# Redesigning a minibinder against epoxyqueuosine reductase QueH

The target is epoxyqueuosine reductase QueH from Actinomycetota.

Target sequence: MKKLLLHTCCGPCLIRPGETLKAEYEITSYYYNPNIHPTTEYIQRLETLAAYCRDNGYRLVVGEYEPQRHLIEVAGLAEARCAACYRLRLMEAARYAAQNGFDAFSTTLTVSPYQKHDLIEAIGEQAGEEHGVEFIYRDFRALYREGQETARTLGMYRQSYCGCIYSEMERYEKKLARAEREARE

Starting binder: MKEPLSEKDKKEILEELEEFREELIRKYPEGGEEEFKERSKNRLPKLIVKKIMGGDNYEVIPR

Modelled complex:
């Protein structure tokens, strides 16, 4: 069976993509997410993923935590931030896959309806071509709700933002606006 | 999989980090503290994954 490096953003997002891809590939989960801030969030997602991999027989590789690299790469970017973030993660996944004897690589990012699928596909293809390893794009959005339900049943930590400080700021914009309105009452 | 790390596990991880720090200070008396800061960047994830996964079905980079 061909060896697949599966870039994994979190435990819940591995559930259904991992089960689907197991039929075709020998999977190694690759946790490389320099975008996840702060360290406590990064560690909590890692703990959750590690427990899931243990319980389901996945090999887990954990990349170096490089939050400064993410901050530098996306600095000053507005609408282009997510593309730079995808490139950072998918280029590293492609590099690791090529250098460590994997036949292909893919990502669990494509289980989420909130991700930019066209960008992920294009950037993954470019990363694969640059490093000489096949990128497998699979659209897992039809499995998103089932994956979230399974994560809830398993008692997994389920995150409330994509992981980066900018997405966390965006999440709290409504909270800040509400607090200001309530202070005027 | 509610609590991947018990409070005992967390205590043991912290103790192992401190032992690692003391070892580096012994081996590098002129710069052991700086060596600890540099090398510990990836030590915490390593100890966590070791405690949770057990065995050898994992790797934490850099080694």
């Amino acid at each position: 069976m061909k060896k697949l490096l599966l870039h994994t953003c979190c435990g819940p997002c591995l559930i259904r993509p991992g089960e689907t891809l197991k039929a075709e590939y020998e999977i190694t989960s690759y946790y490389y997410n320099p975008n996840i801030h702060p360290t406590t969030e990064y560690i909590q997602r890692l703990e959750t993923l590690a427990a899931y991999c243990r319980d389901n027989g996945y090999r887990l590789v954990v990349g170096e935590y490089e939050p400064q690299r993410h901050l530098i790469e996306v600095a000053g970017l507005a609408e282009a931030r997510c593309a730079a973030c995808y490139r950072l993660r998918l280029m590293e996944a492609a590099r690791y896959a090529a250098q460590n004897g994997f036949d292909a690589f893919s990502t669990t990012l494509t289980v989420s309806p909130y991700q930019k699928h066209d960008l992920i596909e294009a950037i993954g293809e470019q990363a694969g071509e640059e490093h000489g390893v096949e990128f497998i794009y699979r659209d897992f959005r039809a499995l998103y709700r089932e994956g979230q339900e399974t994560a809830r049943t398993l008692g997994m930590y389920r995150q409330s933002y994509c992981g980066c400080i900018y997405s966390e700021m965006e999440r709290y914009e409504k909270k800040l606006a509400r607090a200001e309105r309530e202070a005027r009452e | 999989m509610k609590e991947p790390l018990s409070e005992k596990d967390k205590k043991e991880i912290l103790e192992e980090l401190e032992e690692f720090r003391e070892e580096l200070i012994r081996k590098y008396p002129e710069g052991g503290e700086e060596e600890f800061k540099e090398r510990s960047k990836n030590r915490l994830p390593k100890l966590i994954v070791k405690k949770i996964m057990g065995g050898d079905n994992y790797e934490v980079i850099p080694r």

All structures and binding effects described here are computed predictions, not measurements.

## P4A + I61A

The binder's loop residue Pro4 rests on target Glu47 and Ala51, and its strand residue Ile61 on target Val61 and Tyr96. Swapping both for alanine greatly weakens predicted binding, so the starting design remains the baseline.

Ala4 only grazes the target. Ala61 keeps its backbone hydrogen bond to target Val62 and still meets Tyr96, but loses Val61. Reduced nonpolar contact at either site may be responsible.

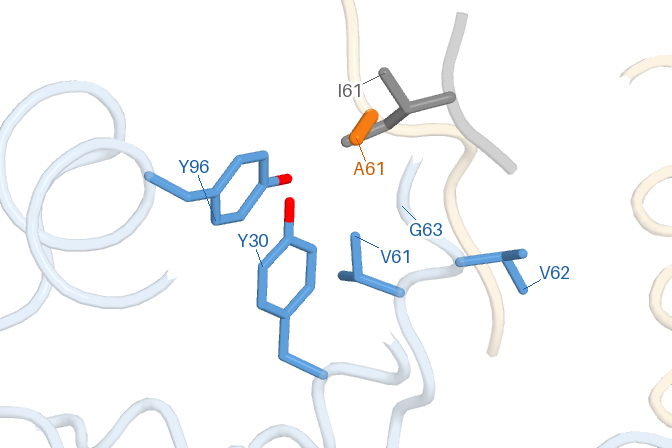
I61A near target Val61, Val62 and Tyr96, with the old side chain gray, the new one orange and target residues blue. In every panel, a dashed line is a polar contact in that particular model; a bond that most other predictions lack is treated as absent in the text.

## M1W + N57I

The binder's Met1 touches target Ala51, Tyr52 and Met156, while its loop residue Asn57 meets target Arg59 and hydrogen-bonds to the backbone of Tyr58 and Leu60. With M1W + N57I, the mutant is predicted to be a far looser binder than the baseline.

Trp1 adds contacts with target Leu154 and Gly155, but Ile57 loses asparagine's hydrogen bonds, and neighboring backbone bonds disappear. Fraying at the start of the binder's strand probably outweighs any gain.

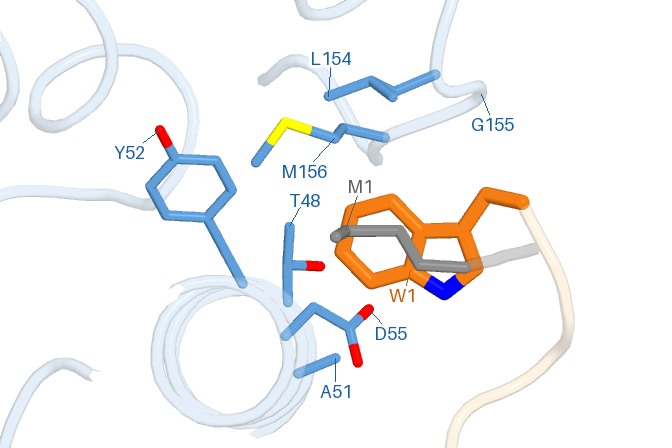
M1W near target Ala51, Tyr52, Leu154 and Met156.

## P4S + N42R

Binder Pro4 lies against target Glu47 and Ala51, and Asn42, in the binder's second helix, brushes target Glu64 and Tyr65. If you make P4S + N42R, predicted binding stays about level, and the baseline stands.

Ser4 hardly reaches the target, while Arg42 forms a salt bridge with Glu64. The effects may cancel, or both may be small.

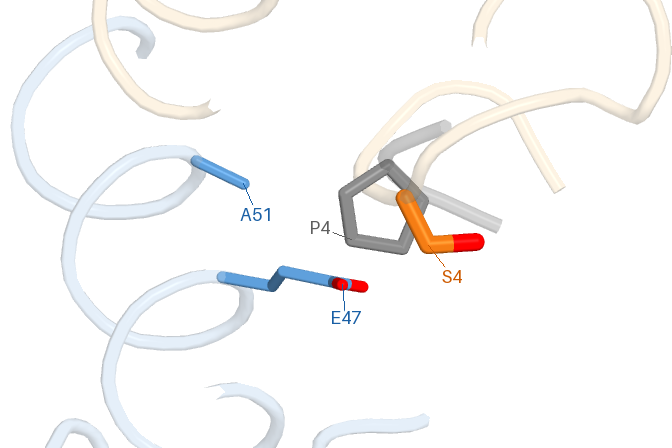
P4S beside target Glu47 and Ala51.

## I48R + N57W

Consider I48R + N57W, which replaces a helix residue touching target Ile43 and the asparagine bonded to the target's backbone. It badly hurts predicted binding.

The mutant cannot be placed reliably on the target, so its contacts are unknown. Charge beside a nonpolar patch and loss of asparagine's hydrogen bonding are both plausible causes.

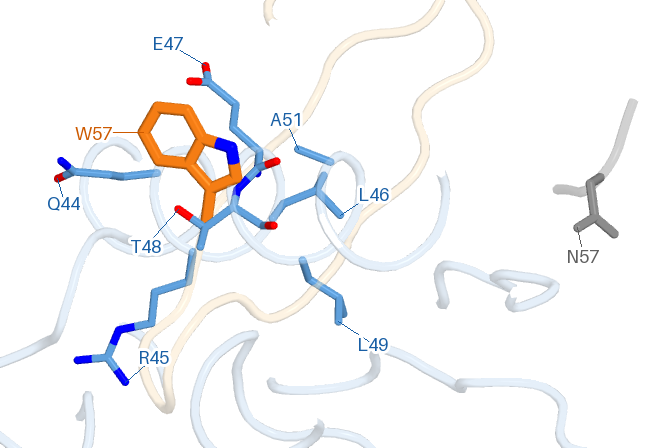
N57W, overlaid on the earlier design's pose, with target Leu46, Glu47 and Ala51.

## K41Y + I48V

In the binder's second helix, Lys41 has no lasting partner and Ile48 touches target Ile43. K41Y + I48V strengthens predicted binding and becomes the baseline.

Tyr41 lies against target Tyr65 and Pro67. Val48 only skims the target, but binder Leu44 and Pro45 now meet Ile43, and Pro45 also reaches target Tyr42. Together, the added ring and the smaller side chain may seat the helix better.

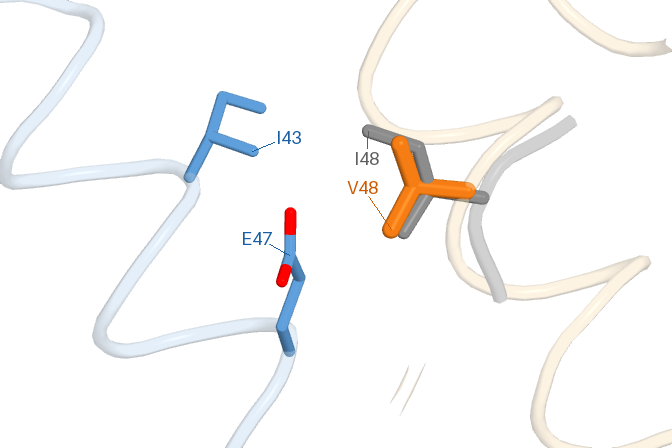
I48V beside target Ile43 and Glu47.

## M1E + Y41P

Binder Met1 now shares a backbone hydrogen bond with target Leu154, and binder Tyr41 contacts target Tyr65 and Pro67. The M1E + Y41P mutant is modelled as a much looser binder than the baseline.

No dependable complex emerges. Proline lacks a backbone NH and may distort the second helix, although the new charge at position 1 could also contribute.

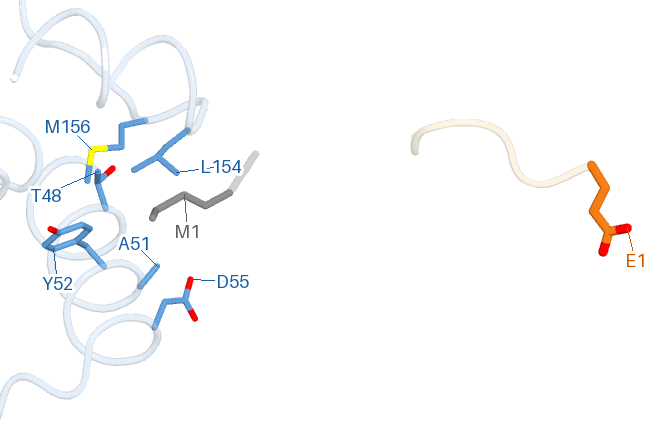
M1E, overlaid on the earlier design's pose, near target Tyr52, Leu154 and Met156.

## E30D + G31I + E38R + P45A

The binder's loop residues Glu30 and Gly31 and helix residue Glu38 make no stable contact, while its Pro45 touches target Tyr42 and Ile43. If you make E30D + G31I + E38R + P45A, predicted binding goes up, and all four swaps are carried forward.

Arg38 forms a salt bridge with target Glu64, and binder Val48 settles against target Glu47. Asp30 and Ile31 stay off the interface, and Ala45 touches it only lightly. Charge pairing and alanine's preference for helices are likely contributors, but neither is tested alone.

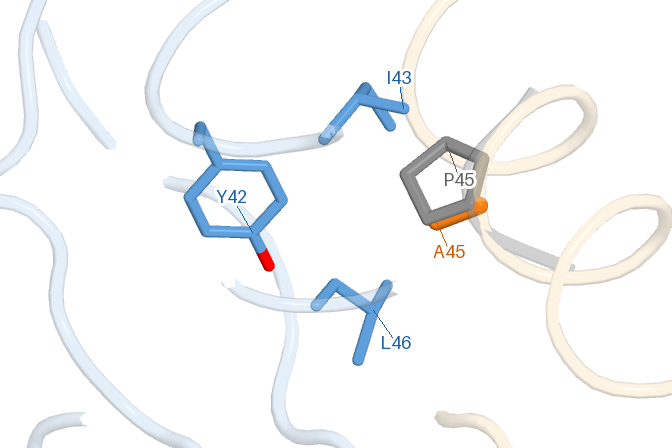
P45A near target Tyr42, Ile43 and Leu46.

## E34S + E59F

Take E34S + E59F. The binder's helix residue Glu34 grazes target Gln68, while its strand residue Glu59 makes a salt bridge with target Arg59 and backbone bonds with Leu60 and Val62. The pair severely hurts predicted binding.

Ser34 still grazes Gln68. Phe59 leans on Val62 but loses the salt bridge and backbone bonds, and binder Asn57 releases target Tyr58 and Arg59. Disrupted strand pairing is the likelier cause.

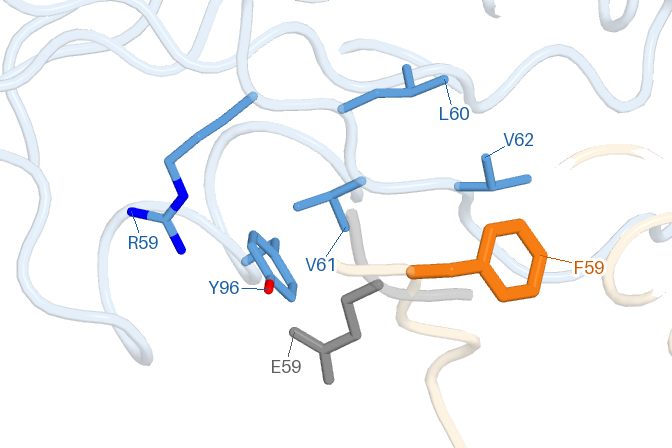
E59F near target Arg59, Leu60, Val62 and Tyr96.

## P4K + Y58F

Binder Pro4 contacts target Glu47 and Ala51, and Tyr58, on the binder's strand, contacts target Leu60. P4K + Y58F weakens predicted binding.

Phe58 still covers Leu60, although binder Met53 no longer does, and Lys4 finds no lasting partner. A flexible, charged side chain may substitute poorly for proline's compact ring, but the missing tyrosine hydroxyl could matter too.

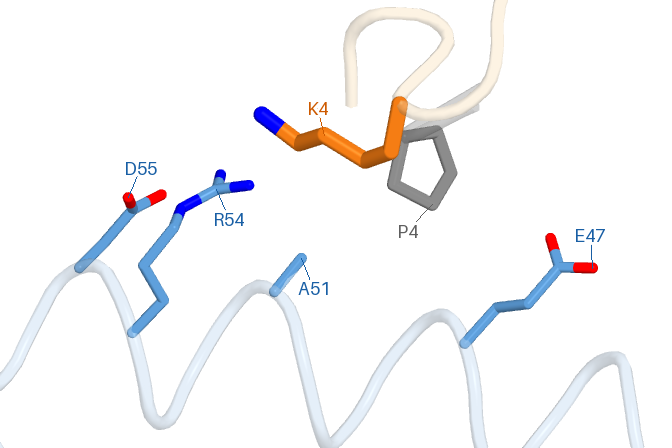
P4K near target Glu47, Ala51 and Arg54.

## N42V + I61V

Binder Asn42 now hydrogen-bonds to the backbone of target Tyr65. Binder Ile61 touches target Tyr96 and pairs with the backbone of Val62 and Glu64. With N42V + I61V, the mutant is expected to bind about as tightly as the baseline, which is retained.

Val42 merely brushes Glu64 and Val61 keeps only the Val62 bond, while binder Arg38 gains contact with Glu64. The contacts do not readily explain this tolerance, though valine shares isoleucine's strand-favoring branched shape.

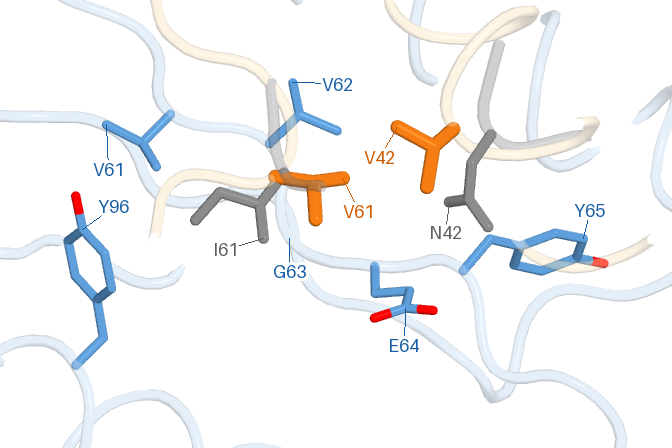
I61V and N42V near target Val62, Glu64, Tyr65 and Tyr96.

## Y41F + A45E

In this baseline, binder Tyr41 only skims target Thr39 and Tyr65, and binder Ala45 skims target Ile43 and Leu46. If you make Y41F + A45E, predicted binding goes down.

Phe41 contacts target Thr39, Tyr42, Ile43 and Tyr65, and Glu45 hydrogen-bonds to Tyr42. However, the binder loses Arg38's salt bridge, Asn42's hydrogen bond and Leu44's packing. The local gains seem to cost the rest of the helix its fit.

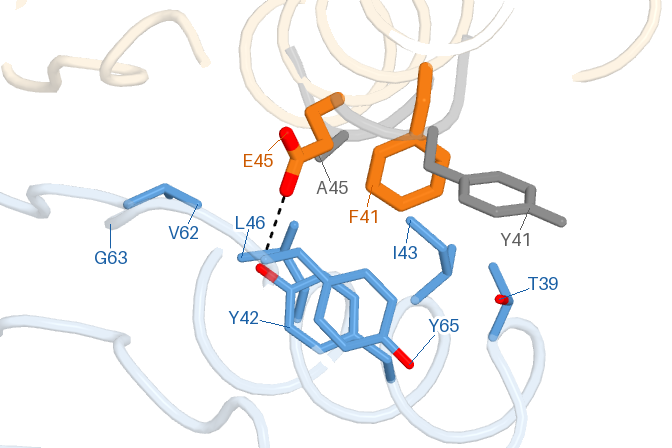
Y41F and A45E near target Thr39, Tyr42, Ile43 and Tyr65.

## P4M + M53I

Now consider P4M + M53I. Binder Pro4 meets target Glu47 and Ala51, while Met53, in the binder's second helix, spans target Ala50, Cys53, Arg54 and Leu60. The swaps hurt predicted binding.

Met4 keeps only Ala51, and Ile53 loses Cys53 and Arg54. The shorter, branched isoleucine probably cannot match methionine's reach, although either swap may contribute.

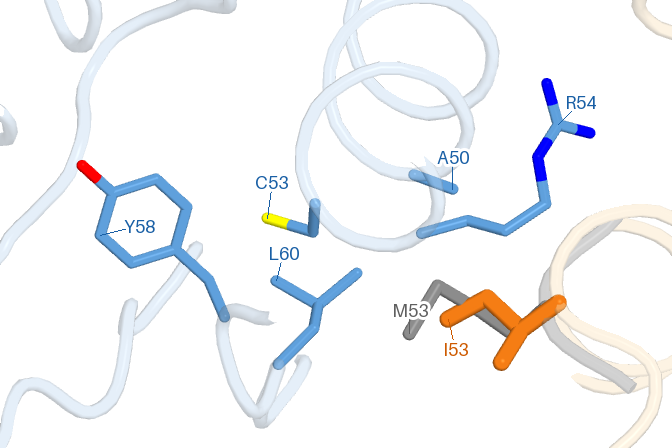
M53I near target Ala50, Cys53, Arg54 and Leu60.

## K10R + V60M

Lys10, in the binder's first helix, has no stable contact, and Val60, on its strand, touches target Val62. K10R + V60M strengthens predicted binding and becomes the baseline.

Arg10 forms a salt bridge with target Glu47, Met60 keeps the Val62 contact, and binder Ile61 gains target Val61. Arginine's broad charged group and methionine's adaptable shape may both help, despite losses at binder Asn42 and Met53.

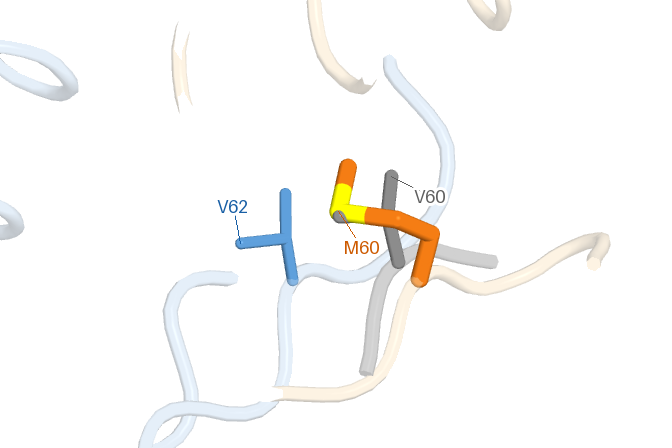
V60M beside target Val62.

## L44Y + D56E + M60W + P62Y

Binder Leu44, Met60 and Pro62 rest on target Ile43, Val62 and Glu64 respectively, and the backbone of binder Asp56 bonds to target Arg59. The L44Y + D56E + M60W + P62Y mutant is predicted to bind far more loosely than the baseline.

Tyr44 and Trp60 keep their partners, but loop residues Glu56 and Tyr62 scarcely reach theirs, and binder Pro4 lifts away. The added bulk may shift the whole binder.

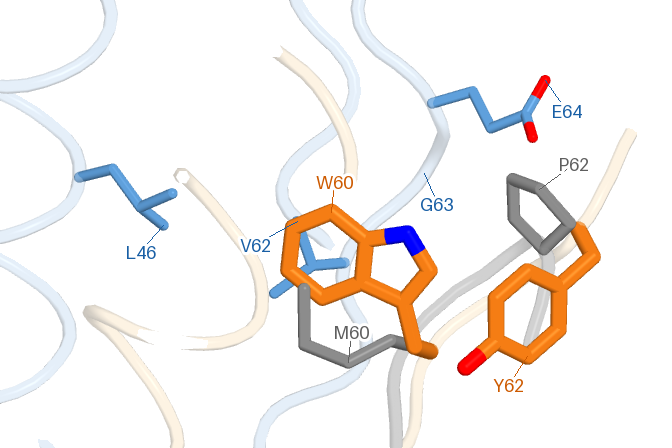
M60W and P62Y near target Leu46, Val62 and Glu64.

## A45Y + M53Q

Binder Ala45 sits lightly against target Ile43 and Leu46, and binder Met53 contacts target Ala50, Cys53 and Arg54. If you make A45Y + M53Q, predicted binding drops steeply.

The modelled arrangement is too uncertain to assign contacts. Tyrosine may crowd the target's helix, and glutamine's polar amide may suit methionine's largely nonpolar site poorly.

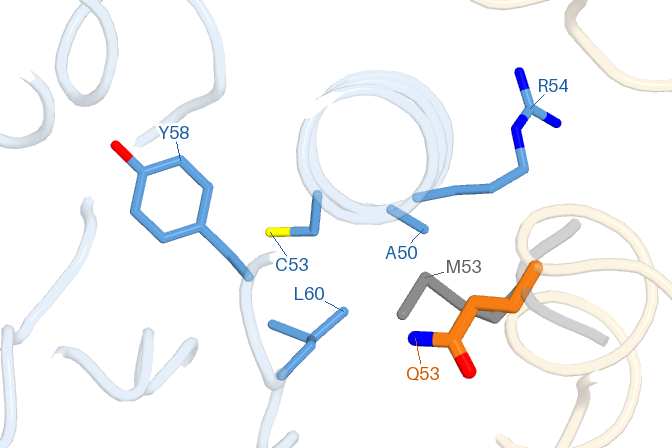
M53Q, overlaid on the earlier design's pose, near target Ala50, Cys53 and Arg54.

## P4M + L5F + V48G + E59V

Let's examine P4M + L5F + V48G + E59V. Binder Pro4, Leu5 and Val48 all touch target Glu47, while the side chain of binder Glu59 bonds to target Arg59 and Tyr96. The combination greatly hurts predicted binding.

Met4 and Phe5 still meet Glu47, but Gly48 hardly does, and binder Arg10 loses its salt bridge. Val59 preserves backbone pairing without glutamate's side-chain bonds. Lost charge pairs and a helix loosened by glycine are plausible causes.

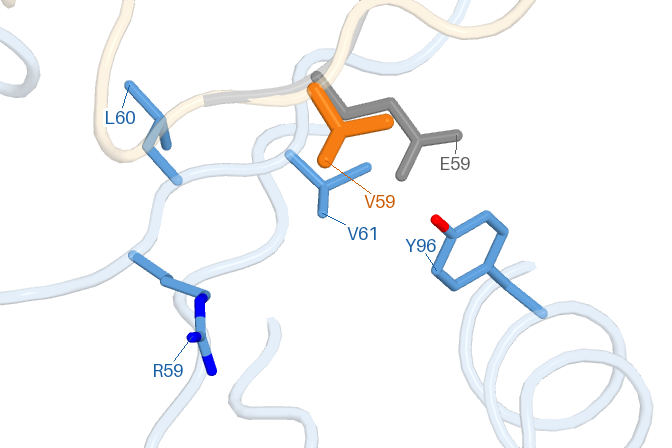
E59V near target Arg59, Val61 and Tyr96.

## What the target wants from a binder

The best design carries K10R + E30D + G31I + E38R + K41Y + P45A + I48V + V60M. It is predicted to bind far better than the start, with a confidently modelled interface.

Final binder: MKEPLSEKDRKEILEELEEFREELIRKYPDIGEEEFKRRSYNRLAKLVVKKIMGGDNYEMIPR

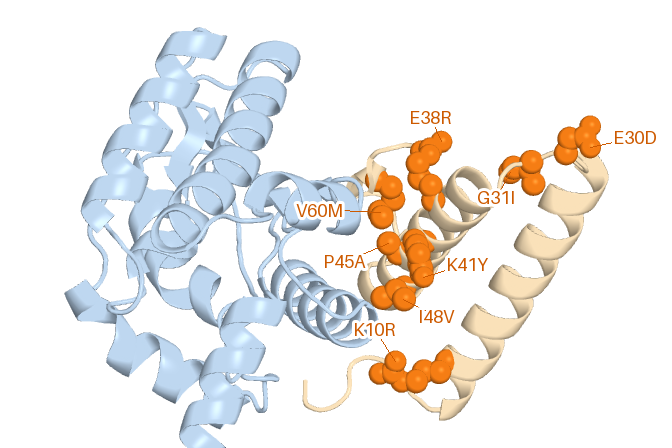
The final complex, with the target pale blue, the binder pale orange and side chains that differ from the start as orange spheres.

Because the swaps come in groups, preferences at single positions are inferences. The predictions favor a binder strand paired with the target's backbone from Leu60 to Glu64. It is supported by the binder's hydrogen-bonding Asn57, an acidic Glu59 facing target Arg59, a nonpolar residue such as methionine at 60, and isoleucine or valine at 61.

Against the target's helix, they favor the binder's compact Pro4 and nonpolar Leu44, Val48, Val49, Ile52 and Met53, with tyrosine at 41 and a small residue at 45. Binder Arg10 and Arg38 complement target Glu47 and Glu64.

They disfavor hydrophobic replacements at binder positions 57 and 59, shorter or polar side chains at 53, proline at 41, arginine or glycine at 48, and several bulky additions at once.